# Editing a minibinder against a Saccharibacteria four-helix bundle

Our target is a four-helix bundle protein from unclassified Candidatus Saccharibacteria, possibly a single domain of it.

Target sequence: MSEENKYLLEERTLEFSVRIVKHCSRLKQPALQSIRDQLIRSATSIGANYAEANNAASRTDFRNKIFIAKKEAAETKYWLSLIIKLGDDTEEAQYLKEEAQGILMTLQKIINTLRDKSENRKR

Starting binder: DDDDDDDDSDRAFINFLISLINILEEGPKGFTKADADSLRKKFGVSKEDYEEVKPFIEDIIESQ

Folding the sequences together gives this model.
Amino acid sequence: MSEENKYLLEERTLEFSVRIVKHCSRLKQPALQSIRDQLIRSATSIGANYAEANNAASRTDFRNKIFIAKKEAAETKYWLSLIIKLGDDTEEAQYLKEEAQGILMTLQKIINTLRDKSENRKR
Amino acid sequence: DDDDDDDDSDRAFINFLISLINILEEGPKGFTKADADSLRKKFGVSKEDYEEVKPFIEDIIESQ
């Protein structure tokens, strides 16, 4: 039960990273080279930072890593929106954009919960 | 300010929160407040820490 889903979000971000890299390998236009590199970096950073959060030593460290992962998800959405507007309006690109949004929303919910308590008790 | 004790309680809290995140991610299937309290006790999370994530727990329950 809990064992089957204890790494579910981490696995989701890893699968997302794999799909992003595979998708980017199909984008052959030389003009997109810098955008592909940025997309891959931001997309793979989501899972890397979430994995670091899973190993955090403190709530502050956990929250910081989740915040970084969220920022990378937002950046990833931007790059995906950009390549779609530049002609990569494919089912896969749209799926990846929706998936980035889903991951971002989950991370935002975590941050909202943690910030409310911290703001009331800051010393 | 019990910083050493905070490290132990921080890991318990983080593990609890990760379990809740994964329940949300799977699509909660009949997850209740009683389930959340059982999970809190399993991870050894204090009532104060439970209150910190209570809005998140309510969000999971409402997303069914």

Every structure here is a computed model, and every binding outcome is a prediction from those models, not a measurement.

## 1. D7H, E25D and E26D

This mutant is predicted to bind about as well as the starting design, which remains our reference. In the binder's first helix, position 7 grazes target A57 either way. The shorter D25 loses contact with target L8 and L9, but keeps the salt bridge to R12 and adds a hydrogen bond to T106. D26 gives up a hydrogen bond to target N5, and binder F13 leaves target L114. Gains and losses may cancel.

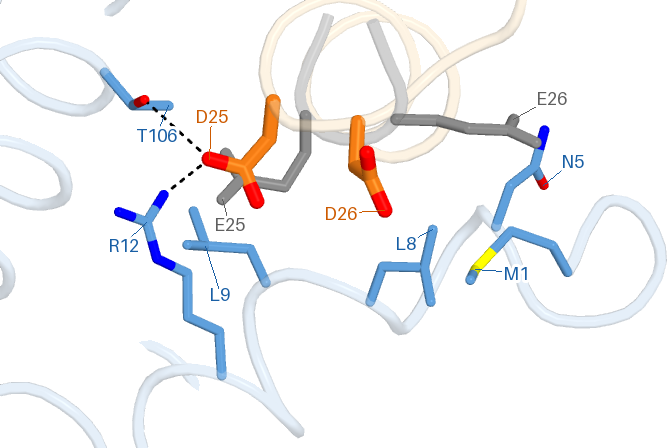
E25D and E26D near target N5, L8, L9, R12 and T106, with old side chains gray, new ones orange and target residues blue. Here and below, any dashes link polar atoms that lie close in one sampled model; the text follows the consensus of the predictions, so the two can differ.

## 2. I21T, L24A and E25Y

These edits are computed to be unfavorable, so we keep the reference. Binder T21 still touches target I110 but no longer L9, and A24 loses a faint contact with target K109. Y25 trades the salt bridge with target R12 for a hydrogen bond and leaves L8 and L9. Thinner coverage of those leucines could explain the result, though we cannot single out one edit.

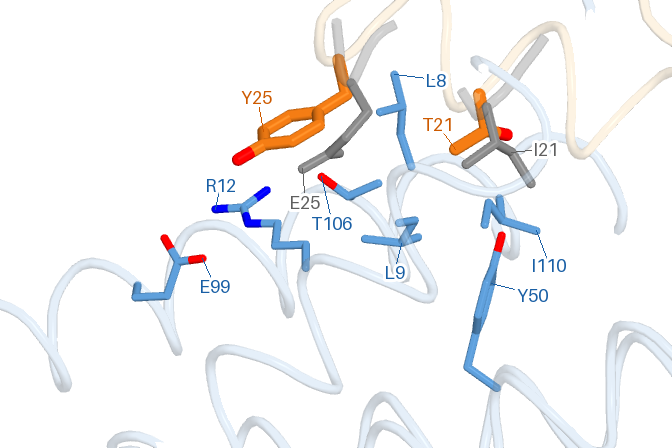
E25Y and I21T beside target L8, L9, R12 and I110.

## 3. I14Y

This mutant is expected to be a much weaker binder, and we discard it. In the reference, I14 of the first helix nestles against target A56, S58 and F62, where a loop meets a helix. With tyrosine, no reliable bound arrangement emerges. A large ring with a polar tip probably fits poorly in a space suited to a compact hydrocarbon.

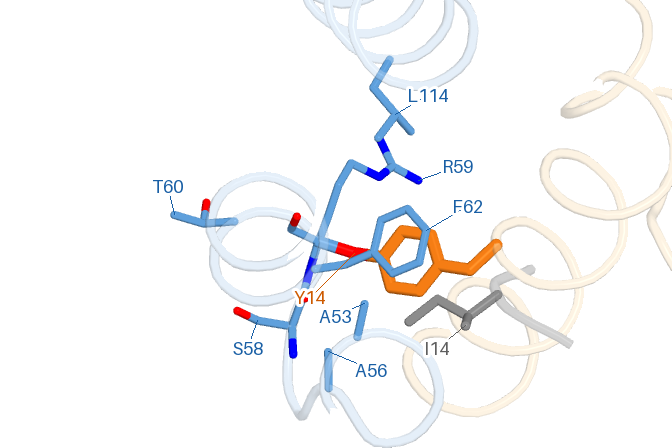
I14Y among target A56, S58 and F62.

## 4. I21S and I23L

The pair is predicted to bind far worse, and the reference stands. Binder I21 lies against target L9 and I110, while I23 has no lasting contact. The mutant cannot be placed with confidence. I suspect the serine, which offers those greasy neighbors very little surface, but the edits are not tested separately.

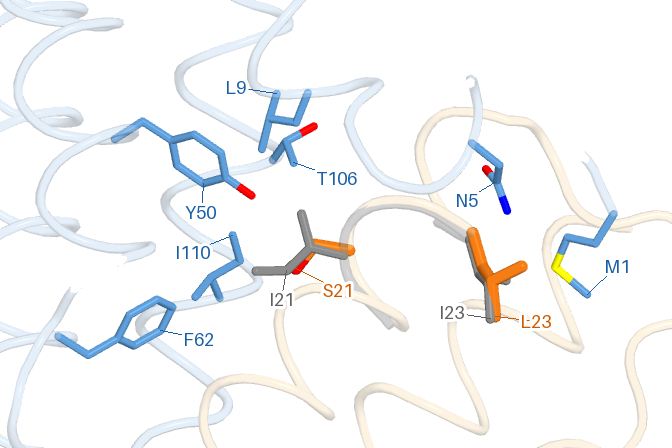
I21S and I23L, with target L9, Y50 and I110.

## 5. F56H

This edit is expected to reduce affinity, so F56 stays. From the binder's third helix, phenylalanine rests on target K109 and T113. Histidine instead contacts N112, T113 and R115, hydrogen bonding to the N112 backbone. The first helix gains some contacts, but binder I14, L17 and I21 lose target S58, F62 and L9, respectively. The more polar ring seems to favor a shifted, poorer fit.

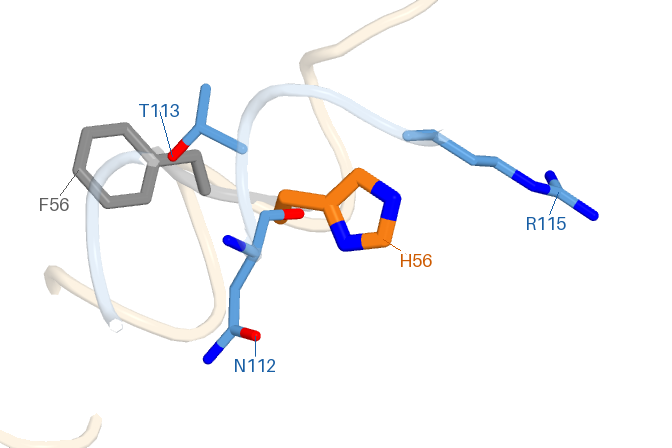
F56H near target N112, T113 and R115, with the old binder laid onto the new pose.

## 6. L24V and E25R

Together these edits are computed to be strongly unfavorable, and neither is kept. In the reference, binder L24 only brushes target K109, while E25 pairs with target R12. The mutant has no trustworthy pose to inspect. Putting arginine opposite arginine plausibly turns attraction into repulsion, and valine's lower preference for helices may add to the cost.

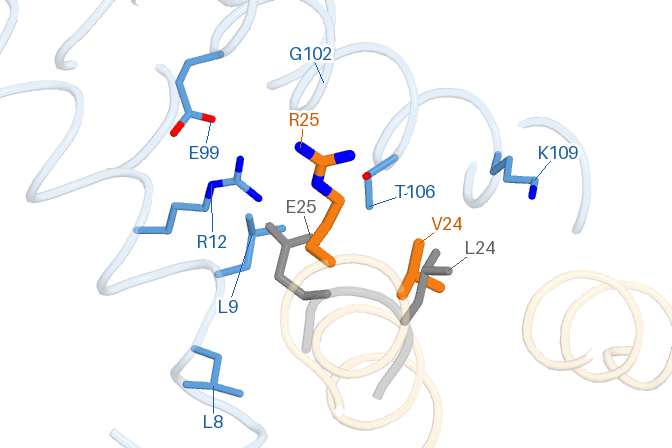
E25R and L24V beside target L8, L9, R12 and K109.

## 7. F13L, L24R and E25N

This mutant is predicted to bind much worse, leaving the reference unchanged. Binder F13 ordinarily lies against target R59 and L114, and leucine offers less surface. R24 would bring positive charge near target K109, and N25 cannot form a salt bridge with target R12. Any of these could matter, and without a credible modeled complex we cannot choose.

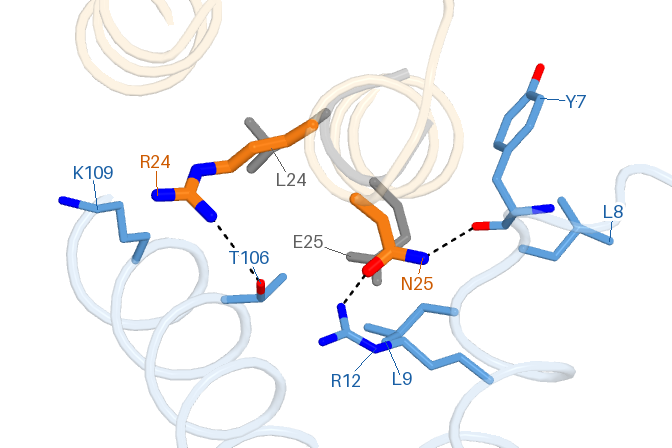
E25N and L24R near target L9, R12 and K109.

## 8. E26V

Predicted binding is essentially unchanged, and we stay with the reference. Near the end of the first helix, E26 hydrogen bonds to target N5, whereas valine touches target Y7. Remember that mutant 1 also loses this hydrogen bond with no net penalty, so it looks dispensable.

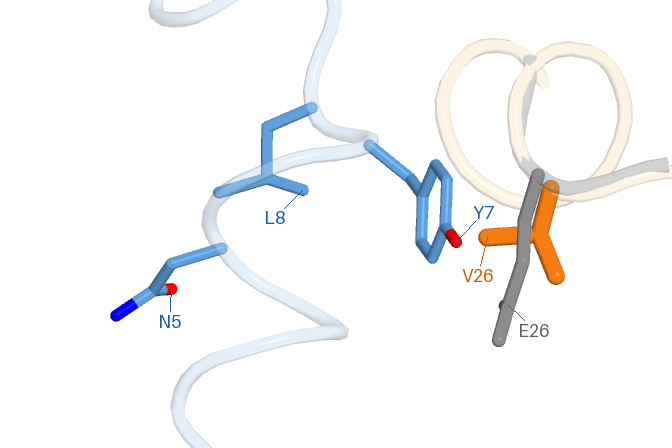
E26V beside target N5, Y7 and L8.

## 9. I14G

This edit is expected to reduce affinity sharply, and we drop it. Glycine removes the side chain that meets target A56, S58 and F62, and it tends to loosen helices. The binder no longer settles into a convincing position. With both a larger residue and a smaller one faring badly, this site appears to need a close fit.

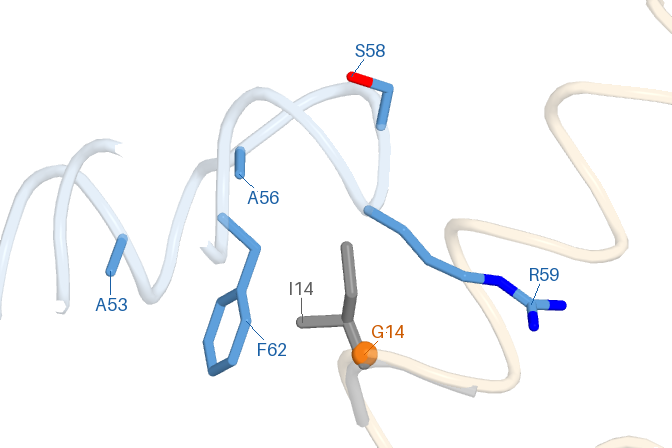
I14G near target A56, S58 and F62, with the mutant laid onto the reference pose.

## 10. F13Y, I14L and E52P

We expect a far weaker binder from this combination, so the reference holds. Y13 adds a hydroxyl near target R59 and L114, and L14 changes the branching beside target F62. P52 removes a salt bridge to target R59 and may kink the third helix. The binding mode is left uncertain, and we cannot tell whether leucine alone would be tolerated.

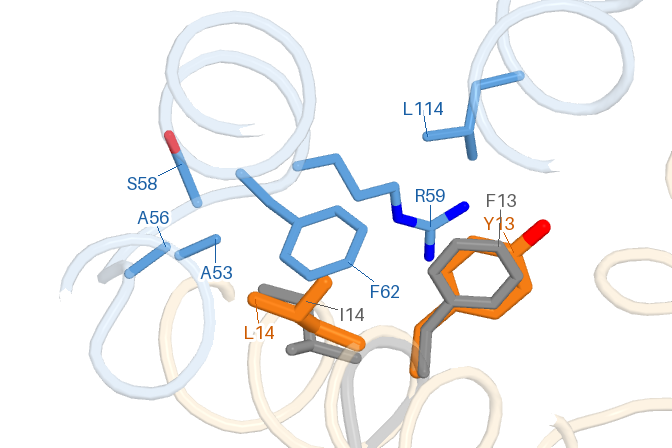
I14L and F13Y near target R59, F62 and L114, with the mutant laid onto the reference pose.

## 11. E25V

This mutant is predicted to bind better and becomes the new reference. Valine gives up the salt bridge with target R12 but keeps contact with L8 and L9, while binder I18 picks up target Y7. Notice that this edit stands alone, so the salt bridge is not essential in the model. A small nonpolar side chain probably suits the leucines better than glutamate, whose charge is costly to shield from water.

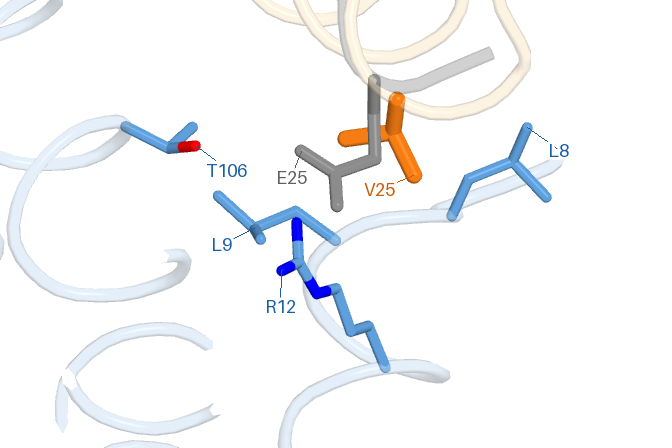
E25V among target L8, L9, R12 and T106.

## 12. I18F, E51D and K54R

These edits are computed to be highly unfavorable, and we keep the E25V reference. Binder I18 sits against target Y7 and N54, whereas binder E51 and K54, in the third helix, make no persistent contact. No dependable pose is found. Crowding by the phenylalanine ring is my guess, although it is not tested alone.

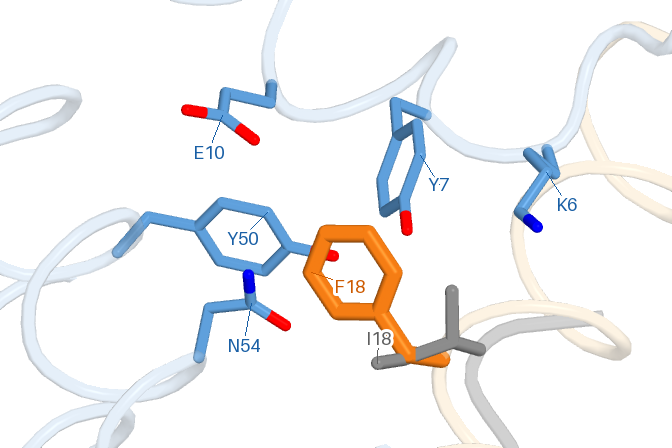
I18F beside target Y7, Y50 and N54.

## 13. E48D and E52Q

This pair is expected to enhance affinity, and both edits join the reference. Binder position 48 has no stable contact before or after. In the outgoing reference, E52 only skims target R59, T113 and R115, and Q52 skims R59, T113, L114 and D116. Removing a negative charge near D116 might help, but such light contacts do not really explain the gain.

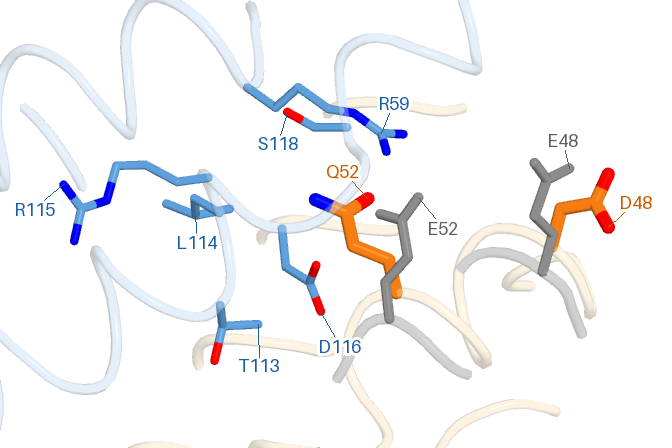
E52Q and E48D, with target R59, T113, L114 and D116.

## 14. I21T, E26A and K47D

This mutant is expected to be a stronger binder and takes over as the reference. T21 keeps contact with target L9 and I110, A26 retreats to a light touch on target L8, and position 47 stays clear of the target. Binder L17 gains target I110 and T113, and binder I18 swaps target Y7 for F62, though binder F56 loses target T113.

The first helix may be seating better, but no single edit earns the credit. Recall that I21T also appears in mutant 2, where it loses target L9. Its effect may depend on the surrounding residues.

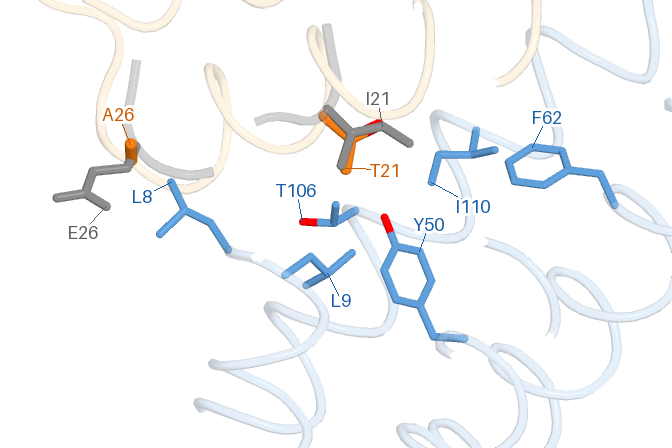
I21T and E26A near target L8, L9 and I110.

## 15. D3G and N22Y

The mutant is predicted to bind far worse, so we set it aside. Binder D3 sits in a loop without a regular target partner. Binder N22, however, hydrogen bonds to the backbone of target N5 and L9 and rests against N5 and L8. The mutant's placement is unresolved, but tyrosine seems unlikely to reproduce that small amide's close polar fit.

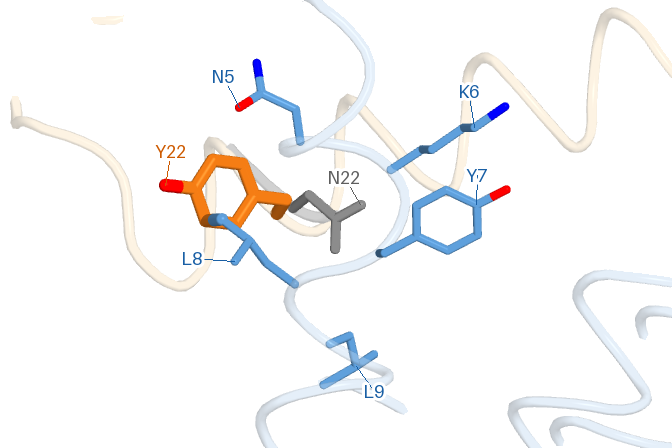
N22Y beside target N5, L8 and L9.

## 16. D3A, V25P and D49S

These edits are expected to reduce affinity greatly, and none carries forward. Binder D3 has no lasting contact to lose. Proline replaces the valine touching target L9 and cannot donate a backbone hydrogen bond within the helix. S49 removes a salt bridge to target R59. Either change could explain why no well-defined complex emerges.

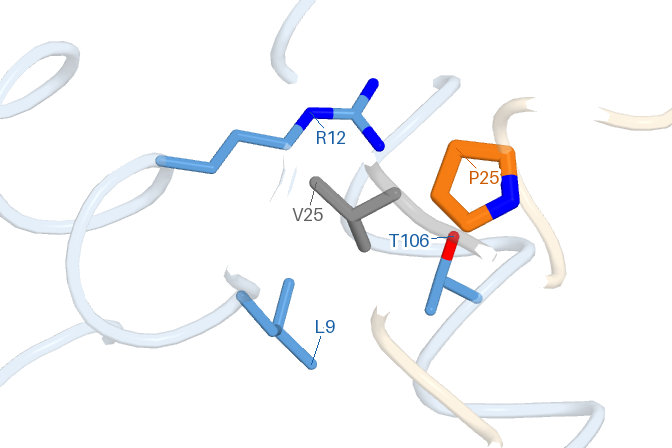
V25P near target L9, R12 and T106.

## 17. F56Q

This single edit is computed to be very unfavorable, so we retain phenylalanine. F56 lies against target K109, while glutamine touches T113 instead. Binder I14 gains target R59, but binder L17 loses target I110 and T113, and binder L24 loses target K109. As with histidine, a more polar replacement disturbs contacts elsewhere, suggesting that the nonpolar ring helps position both helices.

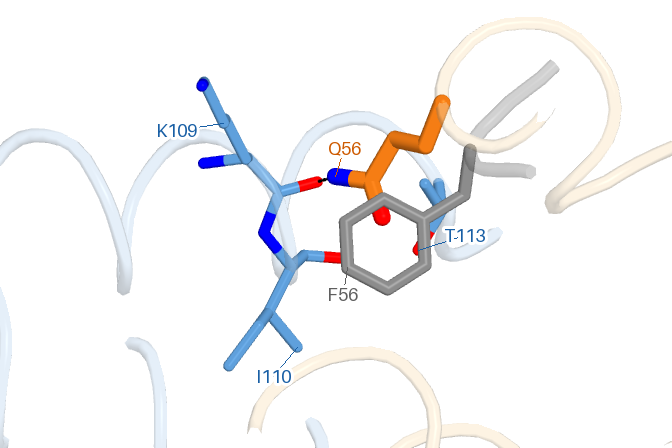
F56Q beside target K109, I110 and T113.

## 18. I18V, Q52I and F56Y

This mutant is predicted to bind worse, and the reference is unchanged. V18 still meets target N54 and F62, and Y56 touches target K109 and T113. In the reference, Q52 now hydrogen bonds to the target T113 backbone and contacts D116 and K117; isoleucine keeps only K117. Binder L17 also loses target T113. The missing hydrogen bond may matter, but the edits are not separated.

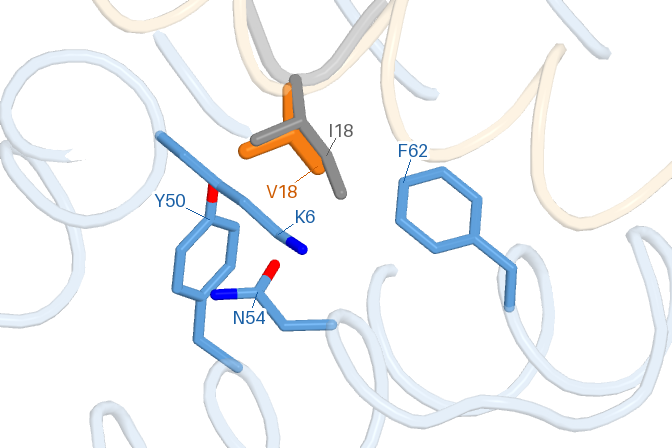
I18V among target Y50, N54 and F62.

## What this target wants

The best design is mutant 14, predicted to bind far better than the start. It carries I21T, E25V, E26A, K47D, E48D and E52Q.

Final binder: DDDDDDDDSDRAFINFLISLTNILVAGPKGFTKADADSLRKKFGVSDDDYEQVKPFIEDIIESQ

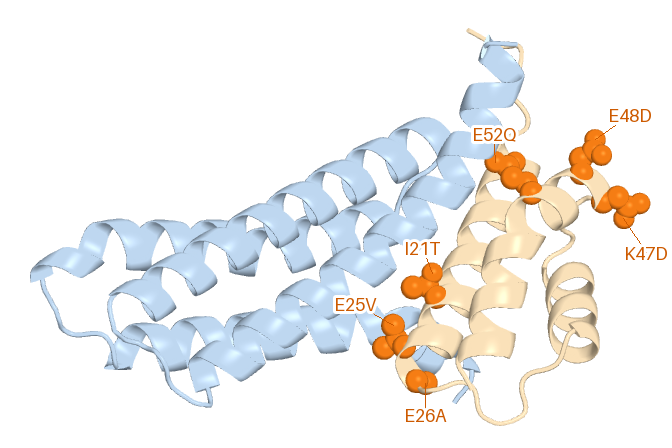
The whole final complex, target pale blue and binder pale orange, with side chains that differ from the start as orange spheres.

The predictions favor a largely nonpolar face on the binder's first helix, with F13, I14, L17 and I18 covering target F62, I110 and L114. Isoleucine at 14 is favored over much larger or smaller residues. Beside target L9, the models accept isoleucine or, in the right setting, threonine at 21, and prefer valine to glutamate at 25. Position 26 is forgiving. On the third helix, they favor phenylalanine at 56, against target K109.

Polar contacts surround this face. Binder D10 and D49 pair with target R59, binder D59 pairs with target K109, and binder R11, N22 and Q52 hydrogen bond to the target backbone. None of these is tested by an isolated edit.

The predictions argue most directly against tyrosine or glycine at 14 and histidine or glutamine at 56. Less certainly, because the edits come in groups, they discourage bulky rings at 18 and 22, serine at 21, positive charge facing target R12 or K109, and proline within the helices.